# Side-chain changes in a nanobody against a Weissella DUF1617 family protein

Target, a DUF1617 family protein from Weissella (possibly one domain of it): MKLKNYQIYMIGNYLQSLTLPAQVSRAKSKLIAKMNDVLRDQHDDEQELLNQFNATKTDQGWDFGTVENKQAYEVELDKLKSEIVVISISEYPTLEQALKDYFKTYDGDIAPEYADVFDAFYDALEIEENEEN

Starting nanobody: QLQLQESGPGLVKPSETLSLTCTVSGGSISNFGYTWSWIRQPPGKGLEWIGHIFVGVYTDYNPSLENRVTISVDTSKNQFSLKLSSVTAADTAVYYCARGGAFYLREPTYDYRGQGTLVTVSS

Computed backbone of the complex, before any changes:
Amino acid sequence: MKLKNYQIYMIGNYLQSLTLPAQVSRAKSKLIAKMNDVLRDQHDDEQELLNQFNATKTDQGWDFGTVENKQAYEVELDKLKSEIVVISISEYPTLEQALKDYFKTYDGDIAPEYADVFDAFYDALEIEENEEN
Amino acid sequence: QLQLQESGPGLVKPSETLSLTCTVSGGSISNFGYTWSWIRQPPGKGLEWIGHIFVGVYTDYNPSLENRVTISVDTSKNQFSLKLSSVTAADTAVYYCARGGAFYLREPTYDYRGQGTLVTVSS
Repeated sequence: MKLKNYQIYMIGNYLQSLTLPAQVSRAKSKLIAKMNDVLRDQHDDEQELLNQFNATKTDQGWDFGTVENKQAYEVELDKLKSEIVVISISEYPTLEQALKDYFKTYDGDIAPEYADVFDAFYDALEIEENEEN
Repeated sequence: QLQLQESGPGLVKPSETLSLTCTVSGGSISNFGYTWSWIRQPPGKGLEWIGHIFVGVYTDYNPSLENRVTISVDTSKNQFSLKLSSVTAADTAVYYCARGGAFYLREPTYDYRGQGTLVTVSS
């Protein structure tokens, strides 16, 4: 699955909100474990970026000293958020297929706050066209 | 209906370790997308963030307390705990546990908070 950094958190949160069949639930658990590794890396990268911009934590948030420094930081943060990460559970081919099959025909209700997240997740699954006659 | 309840001794002697536990009910501390926080309010002062944990992902501490603070989790009991070592009278405060979001750069915002427990450091 190819996803942007900023999408991982919301996709994980969405998946955890679902009641799933047993094998799909196992596939979700494997995928969440991979997402946790990505989130740990994102957290480390974000902390390094804050350090590079000499940001200091306050009771009101992060202090960058100047508006210009904060704006420069926000440019770099946007680059970090937009980076593509690859997440795969292909070492579990039966679980991966169960996940794809389940979402291929998914017609459950999607809460408005998850609409964009679901579209990103669905597209990222790369559900192959299955021309069954 | 998520609920958080602080527990632990209300009186701690100087130089000892302050130890508090937060028991979470109505939800799992392992649920994706949440941080579990300790905050405190010294008498006559504002809230001070102590630290938070995203279970299985990361832990962050207030840099001013980092050398004295440990946050730990017991998932089997659905609890997370605070240990603050080498306490002084300056550590006297109302201590709260809270749930927040696990966002990159979100300011600490809490959607659920415990009632708080006063801890007094006194000989």

The site was largely helical. The binder's CDR1 lay against target Tyr9, Gln16 and their neighbours, CDR2 followed the target helix from Asn36 to His43, and CDR3 reached target Glu46, Gly61 and Lys81.

All structures and binding outcomes here were computed, not measured. Each mutant was built from the incumbent, the best design so far, and compared with it. Residues are numbered sequentially along each chain, not by an antibody scheme.

1. For N31Y in CDR1 with D60N in CDR2, the predicted call was weaker binding than the starting design. Binder Asn31 had only grazed target Gln16, while binder Asp60 had hydrogen-bonded to target His43. The mutant could not be placed reliably, and neither change could be blamed alone.

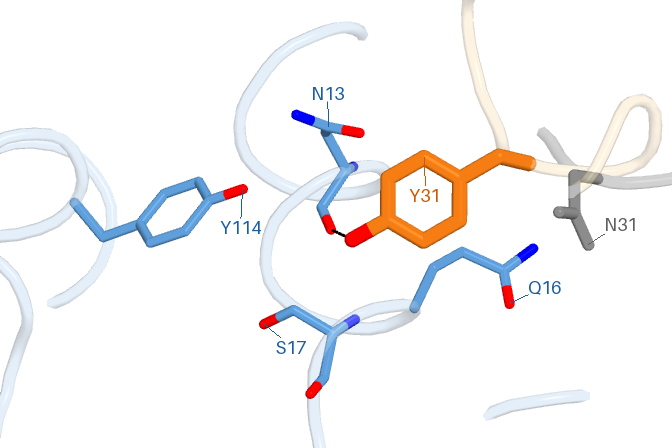
N31Y, with the old side chain in gray, the new one in orange, and target Asn13, Gln16, Ser17 and Tyr114 in blue. Each close-up shows one of several predicted models, with close polar atoms joined by dashes; the description keeps to bonds found in a majority of the models.

2. The CDR2 mutant with V57Y and Y58S was expected to bind less avidly than the incumbent. Binder Val57 had nestled against target Asn36, Leu39 and Arg40, and binder Tyr58 against target His43. No dependable pose emerged, but enlarging one side chain while shrinking its neighbour may have spoiled the fit along this helix.

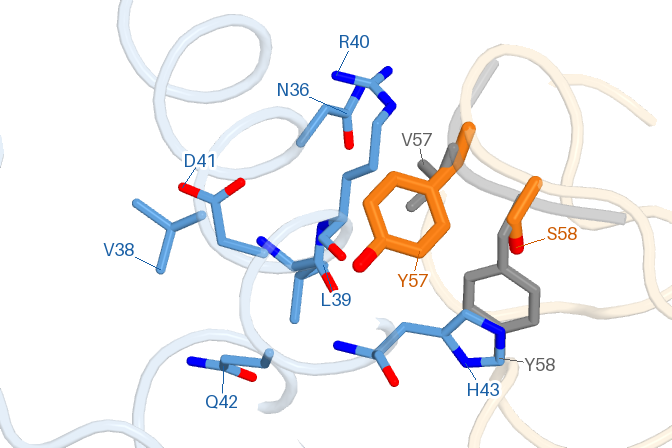
V57Y and Y58S laid onto the earlier design's pose, beside target Asn36, Leu39, Arg40 and His43.

3. The takeaway for R106A with P108R, both in CDR3, was that predicted binding improved. Binder Arg106 had held no lasting contact, whereas alanine rested on target Tyr73, perhaps because a small nonpolar group suited that ring. Binder Pro108 had brushed target Lys57, and its replacement found no steady partner. Elsewhere, binder Asp60 and Tyr104 gained hydrogen bonds to target Gln47 and the Tyr6 backbone, respectively. Both changes were carried forward.

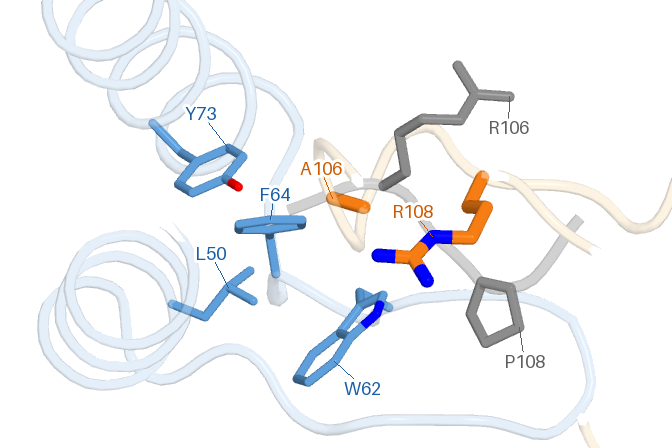
R106A and P108R, with the old binder laid onto the new pose, near target Leu50, Trp62, Phe64 and Tyr73.

4. In terms of modelled binding, F32S in CDR1 with Y104N in CDR3 was a large step backward. Binder Phe32 had covered target Tyr9, Gly12, Gln16, Ile32 and Leu39, and binder Tyr104 had lain among target Tyr6, Glu46, Leu77 and Lys81. Small polar groups replaced both rings and no reliable pose remained, so their separate costs were unclear.

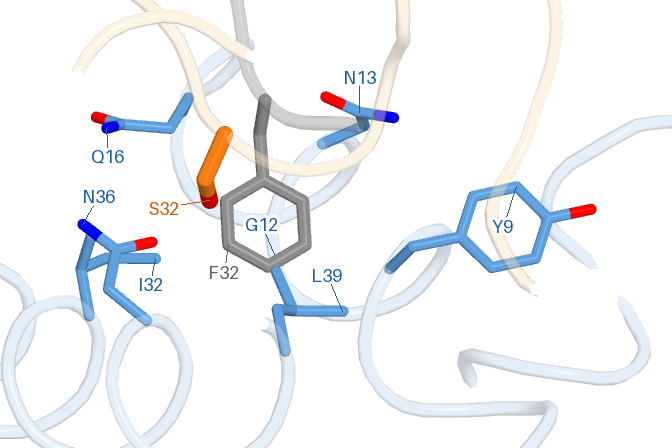
F32S among target Tyr9, Gly12, Gln16, Ile32 and Leu39.

5. Predicted binding after Y34V in CDR1 and F103I in CDR3 was about unchanged, and the incumbent stayed. Binder position 34 lost a faint contact with target Asn13. Binder Ile103 kept the phenylalanine's contact with target Tyr9 but not those with Leu39 and Gln42. Neither ring appeared essential.

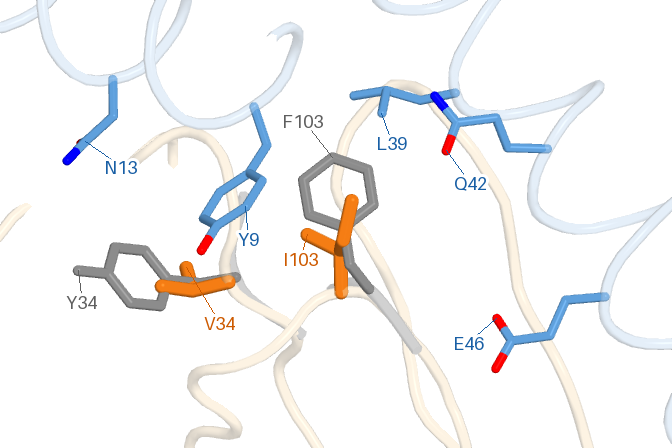
F103I and Y34V near target Tyr9, Asn13, Leu39 and Gln42.

6. The binder with Y58S alone was expected to bind less avidly than the incumbent. Serine scarcely reached target His43, where the tyrosine had packed, and binder Asp60 lost its hydrogen bond to target Gln47. The ring probably helped seat this part of CDR2.

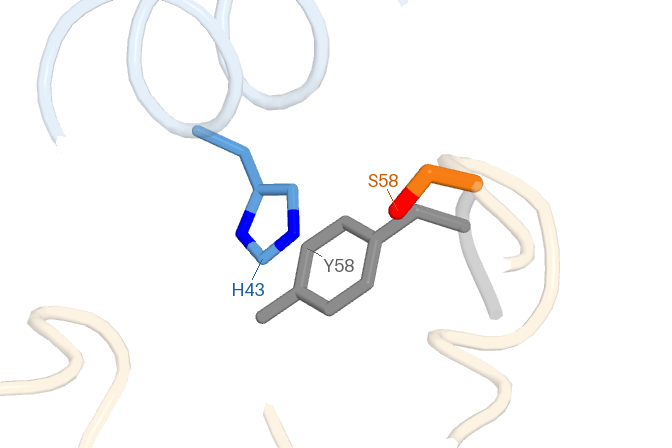
Y58S beside target His43.

7. For G33A in CDR1 with L105F in CDR3, the computed call was much weaker binding. Binder position 33 lost a marginal contact with target Tyr9. Binder Leu105 had touched target His43 and Leu50, but phenylalanine met target Glu46 instead. New contacts formed elsewhere, while binder Asp60 let go of target Gln47. The added bulk at either position may have shifted the loops.

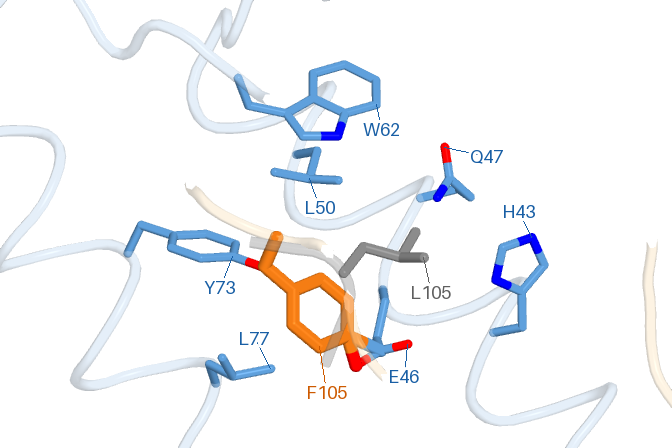
L105F among target His43, Glu46, Gln47 and Leu50.

8. The CDR3 mutant with G101D and F103T was predicted to bind more avidly than the incumbent. Binder position 101 had no stable target contact before or after. Binder Thr103 merely skimmed target Tyr9, where phenylalanine had engaged target Tyr9, Leu39 and Gln42. The contacts did not explain the gain. Both changes were kept.

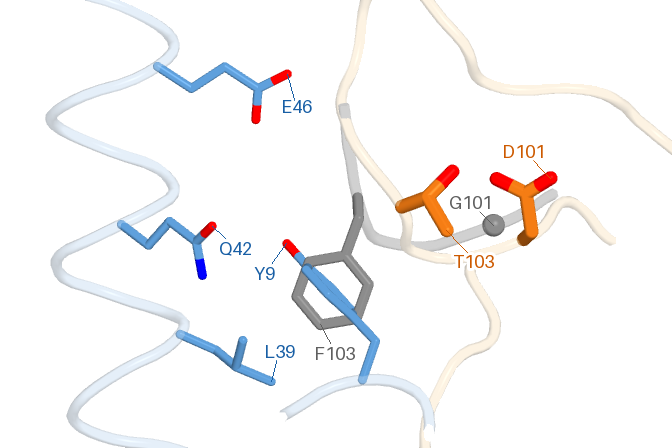
F103T and G101D near target Tyr9, Leu39, Gln42 and Glu46.

9. The takeaway for D60Y in CDR2 with A102V in CDR3 was that modelled binding deteriorated sharply. Binder Tyr60 traded the aspartate's hydrogen bonds to target His43 and Gln47 for packing, plus a bond to target Asp44. Binder Val102 still touched target Tyr9 but lacked the alanine's backbone hydrogen bond to it, and binder Gly56 lost its bond to target Arg40. Extra packing seemed a poor substitute for these polar links.

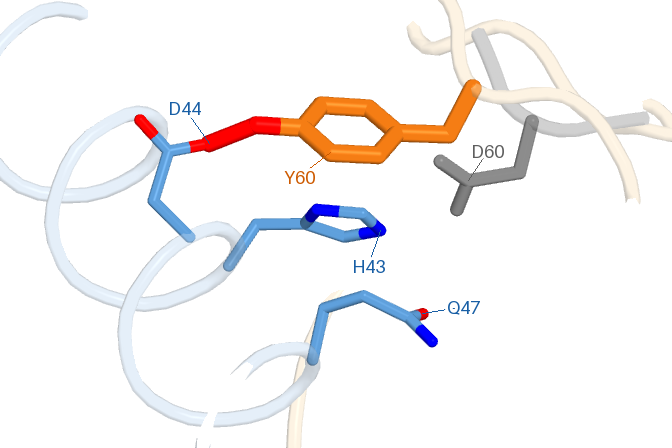
D60Y beside target His43, Asp44 and Gln47.

10. In terms of predicted binding, G56V in CDR2 was a major step backward. The backbone of binder Gly56 had hydrogen-bonded to target Arg40, and the mutant found no convincing placement. Glycine permits backbone angles that branched valine resists, so the loop may have needed that freedom.

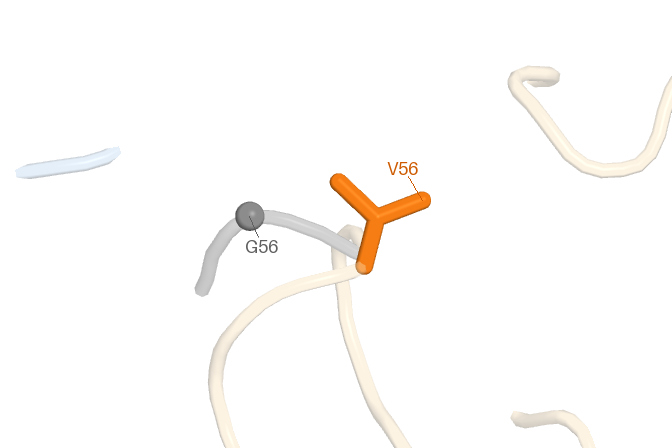
G56V laid onto the earlier design's pose, with no target residue close enough to be drawn.

11. Computed binding after Y58W was reduced. Tryptophan kept the contact with target His43 and added target Tyr9 and Leu39, but binder Tyr104 lost both its packing and its hydrogen bond with target Tyr6. A larger ring in CDR2 may thus have gained contacts at the expense of CDR3.

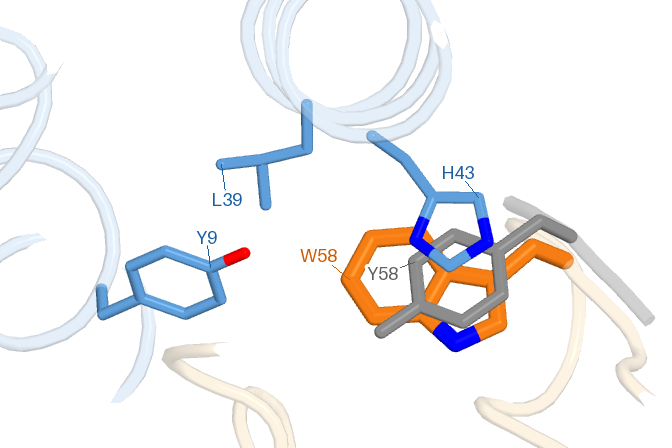
Y58W beside target Tyr9, Leu39 and His43.

12. The binder with Y58L in CDR2 and E107D in CDR3 was expected to bind far less avidly. Leucine still met target His43, but aspartate, one carbon shorter than glutamate, lost the salt bridge to target Lys81. Binder Asp60 also left target His43 and Gln47 to pair with target Lys57, which suggested a wider rearrangement.

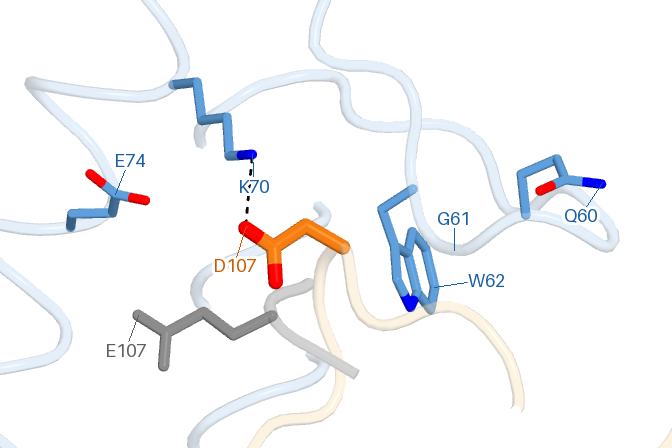
E107D, with the old binder laid onto the new pose, near target Gln60, Gly61, Trp62, Lys70 and Glu74.

13. For F32V in CDR1 with V57Y in CDR2, the predicted call was greatly weakened binding. Binder Phe32 had filled a largely nonpolar patch including target Ile8, Tyr9, Ile32, Met35 and Leu39, while binder Val57 had packed against and backbone-bonded to target Arg40. No trustworthy pose remained. Valine may have been too small for the first site, tyrosine too large for the second, or both.

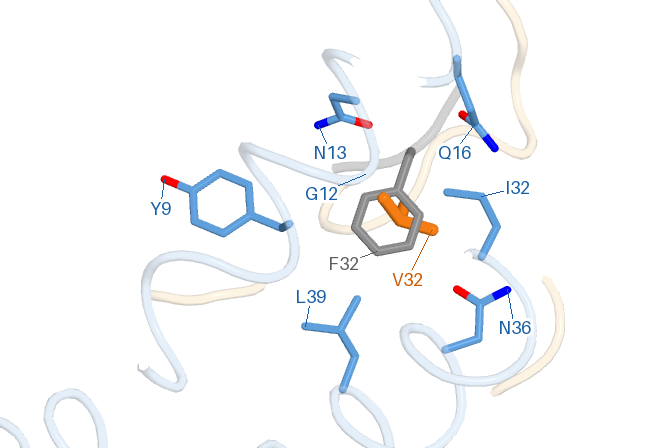
F32V among target Tyr9, Gly12, Gln16, Ile32 and Leu39.

14. The mutant with Y58S and A102V was predicted to bind far less avidly than the incumbent. Binder Tyr58 had leaned on target His43, and binder Ala102 on target Tyr9, but the mutant's placement was uncertain. Y58S had already been costly alone. A102V had now appeared in two large losses, though never by itself.

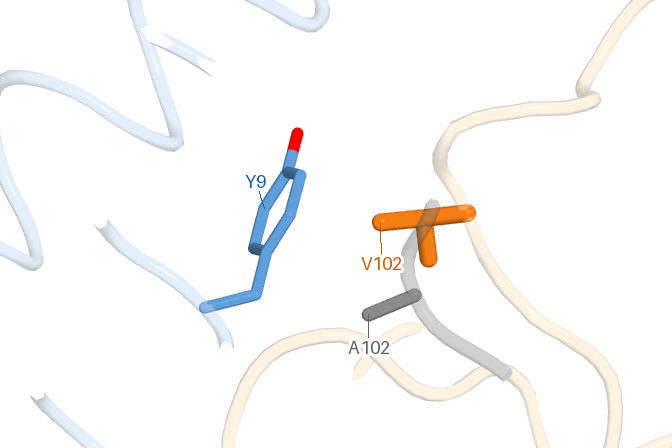
A102V beside target Tyr9.

15. The takeaway for Y104A in CDR3 was that predicted binding improved greatly. Binder Tyr104 had contacted target Tyr6, Tyr9, Gln42, Glu46, Leu77 and Lys81, and alanine held none of these. Some other contacts also went, including that of binder Leu105 with target Trp62. However, binder framework residue Trp49 gained packing and a backbone hydrogen bond with target Asp59, and binder Pro63 met target Lys57. Removing the ring may have let the whole nanobody settle differently. The change was carried forward.

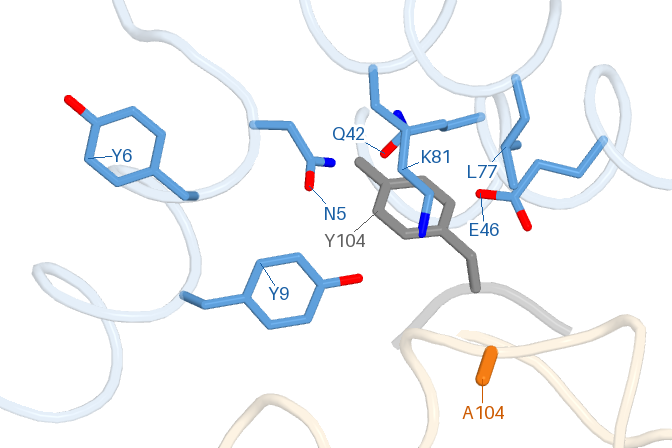
Y104A among target Tyr6, Tyr9, Gln42, Glu46, Leu77 and Lys81.

16. In terms of modelled binding, F32P with G33N in CDR1 was a large step backward. Binder Phe32 had occupied its nonpolar patch and backbone-bonded to target Asn13, while binder Gly33 had lightly touched target Tyr9. The mutant had no dependable pose. Proline lacks both an aromatic ring and a backbone NH, which plausibly mattered, although replacing the glycine could also have strained the loop.

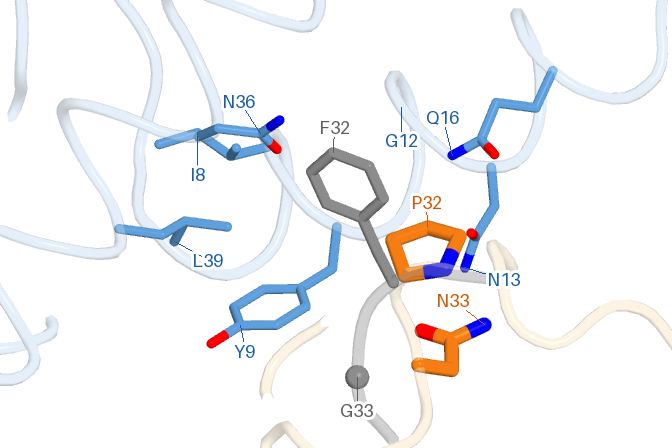
F32P and G33N laid onto the earlier design's pose, near target Tyr9, Gly12, Asn13 and Gln16.

17. Predicted binding after Y58F and Y61R, both in CDR2, was reduced. Phenylalanine still rested on target His43, and binder position 61 still only grazed target Lys57. Binder Arg108 gained a hydrogen bond to the target Gly61 backbone, but binder Asp60 lost target Gln47 and binder Leu105 lost target Leu50. These indirect losses may have accounted for the decline.

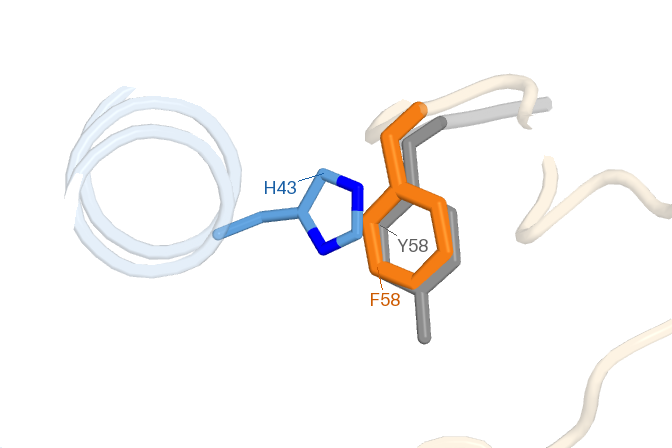
Y58F beside target His43.

The best design overall was mutant 15, which carried G101D, F103T, Y104A, R106A and P108R. Its interface was modelled with confidence, and its predicted binding was far better than that of the start.

Final nanobody: QLQLQESGPGLVKPSETLSLTCTVSGGSISNFGYTWSWIRQPPGKGLEWIGHIFVGVYTDYNPSLENRVTISVDTSKNQFSLKLSSVTAADTAVYYCARGDATALAERTYDYRGQGTLVTVSS

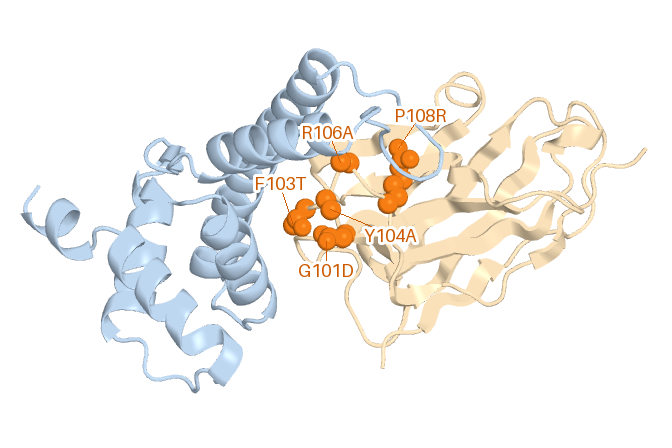
The whole final complex, with the target in pale blue, the binder in pale orange, and side chains that differ from the start as orange spheres.

Against this target, the predictions favored an aromatic anchor in CDR1, with binder Phe32 covering target Tyr9, Ile32, Met35 and Leu39. In CDR2 they favored keeping Phe54 and compact Val57 against target Leu39, flexible Gly56 at target Arg40, and Asp60 hydrogen-bonding to target His43 and Gln47. At binder position 58, tyrosine outranked both smaller serine and larger tryptophan.

In CDR3, the favored design had small side chains at positions 102, 103, 104 and 106. Binder Leu105 packed along the target helix from His43 to Leu50, and binder Glu107 paired with target Lys70. Binder Ala106, Arg108 and framework Trp49 hydrogen-bonded to the target loop from Thr58 to Trp62, even though binder Arg108 and Glu48 lay near like charges on target Lys57 and Asp59, respectively.

The predictions argued directly against valine at binder position 56 and tyrosine at 104, despite that ring's many contacts. They also disfavored mutants that replaced binder Phe32 or Asp60, enlarged Gly33, Val57, Ala102 or Leu105, or shortened Glu107, although those changes were tested only in pairs.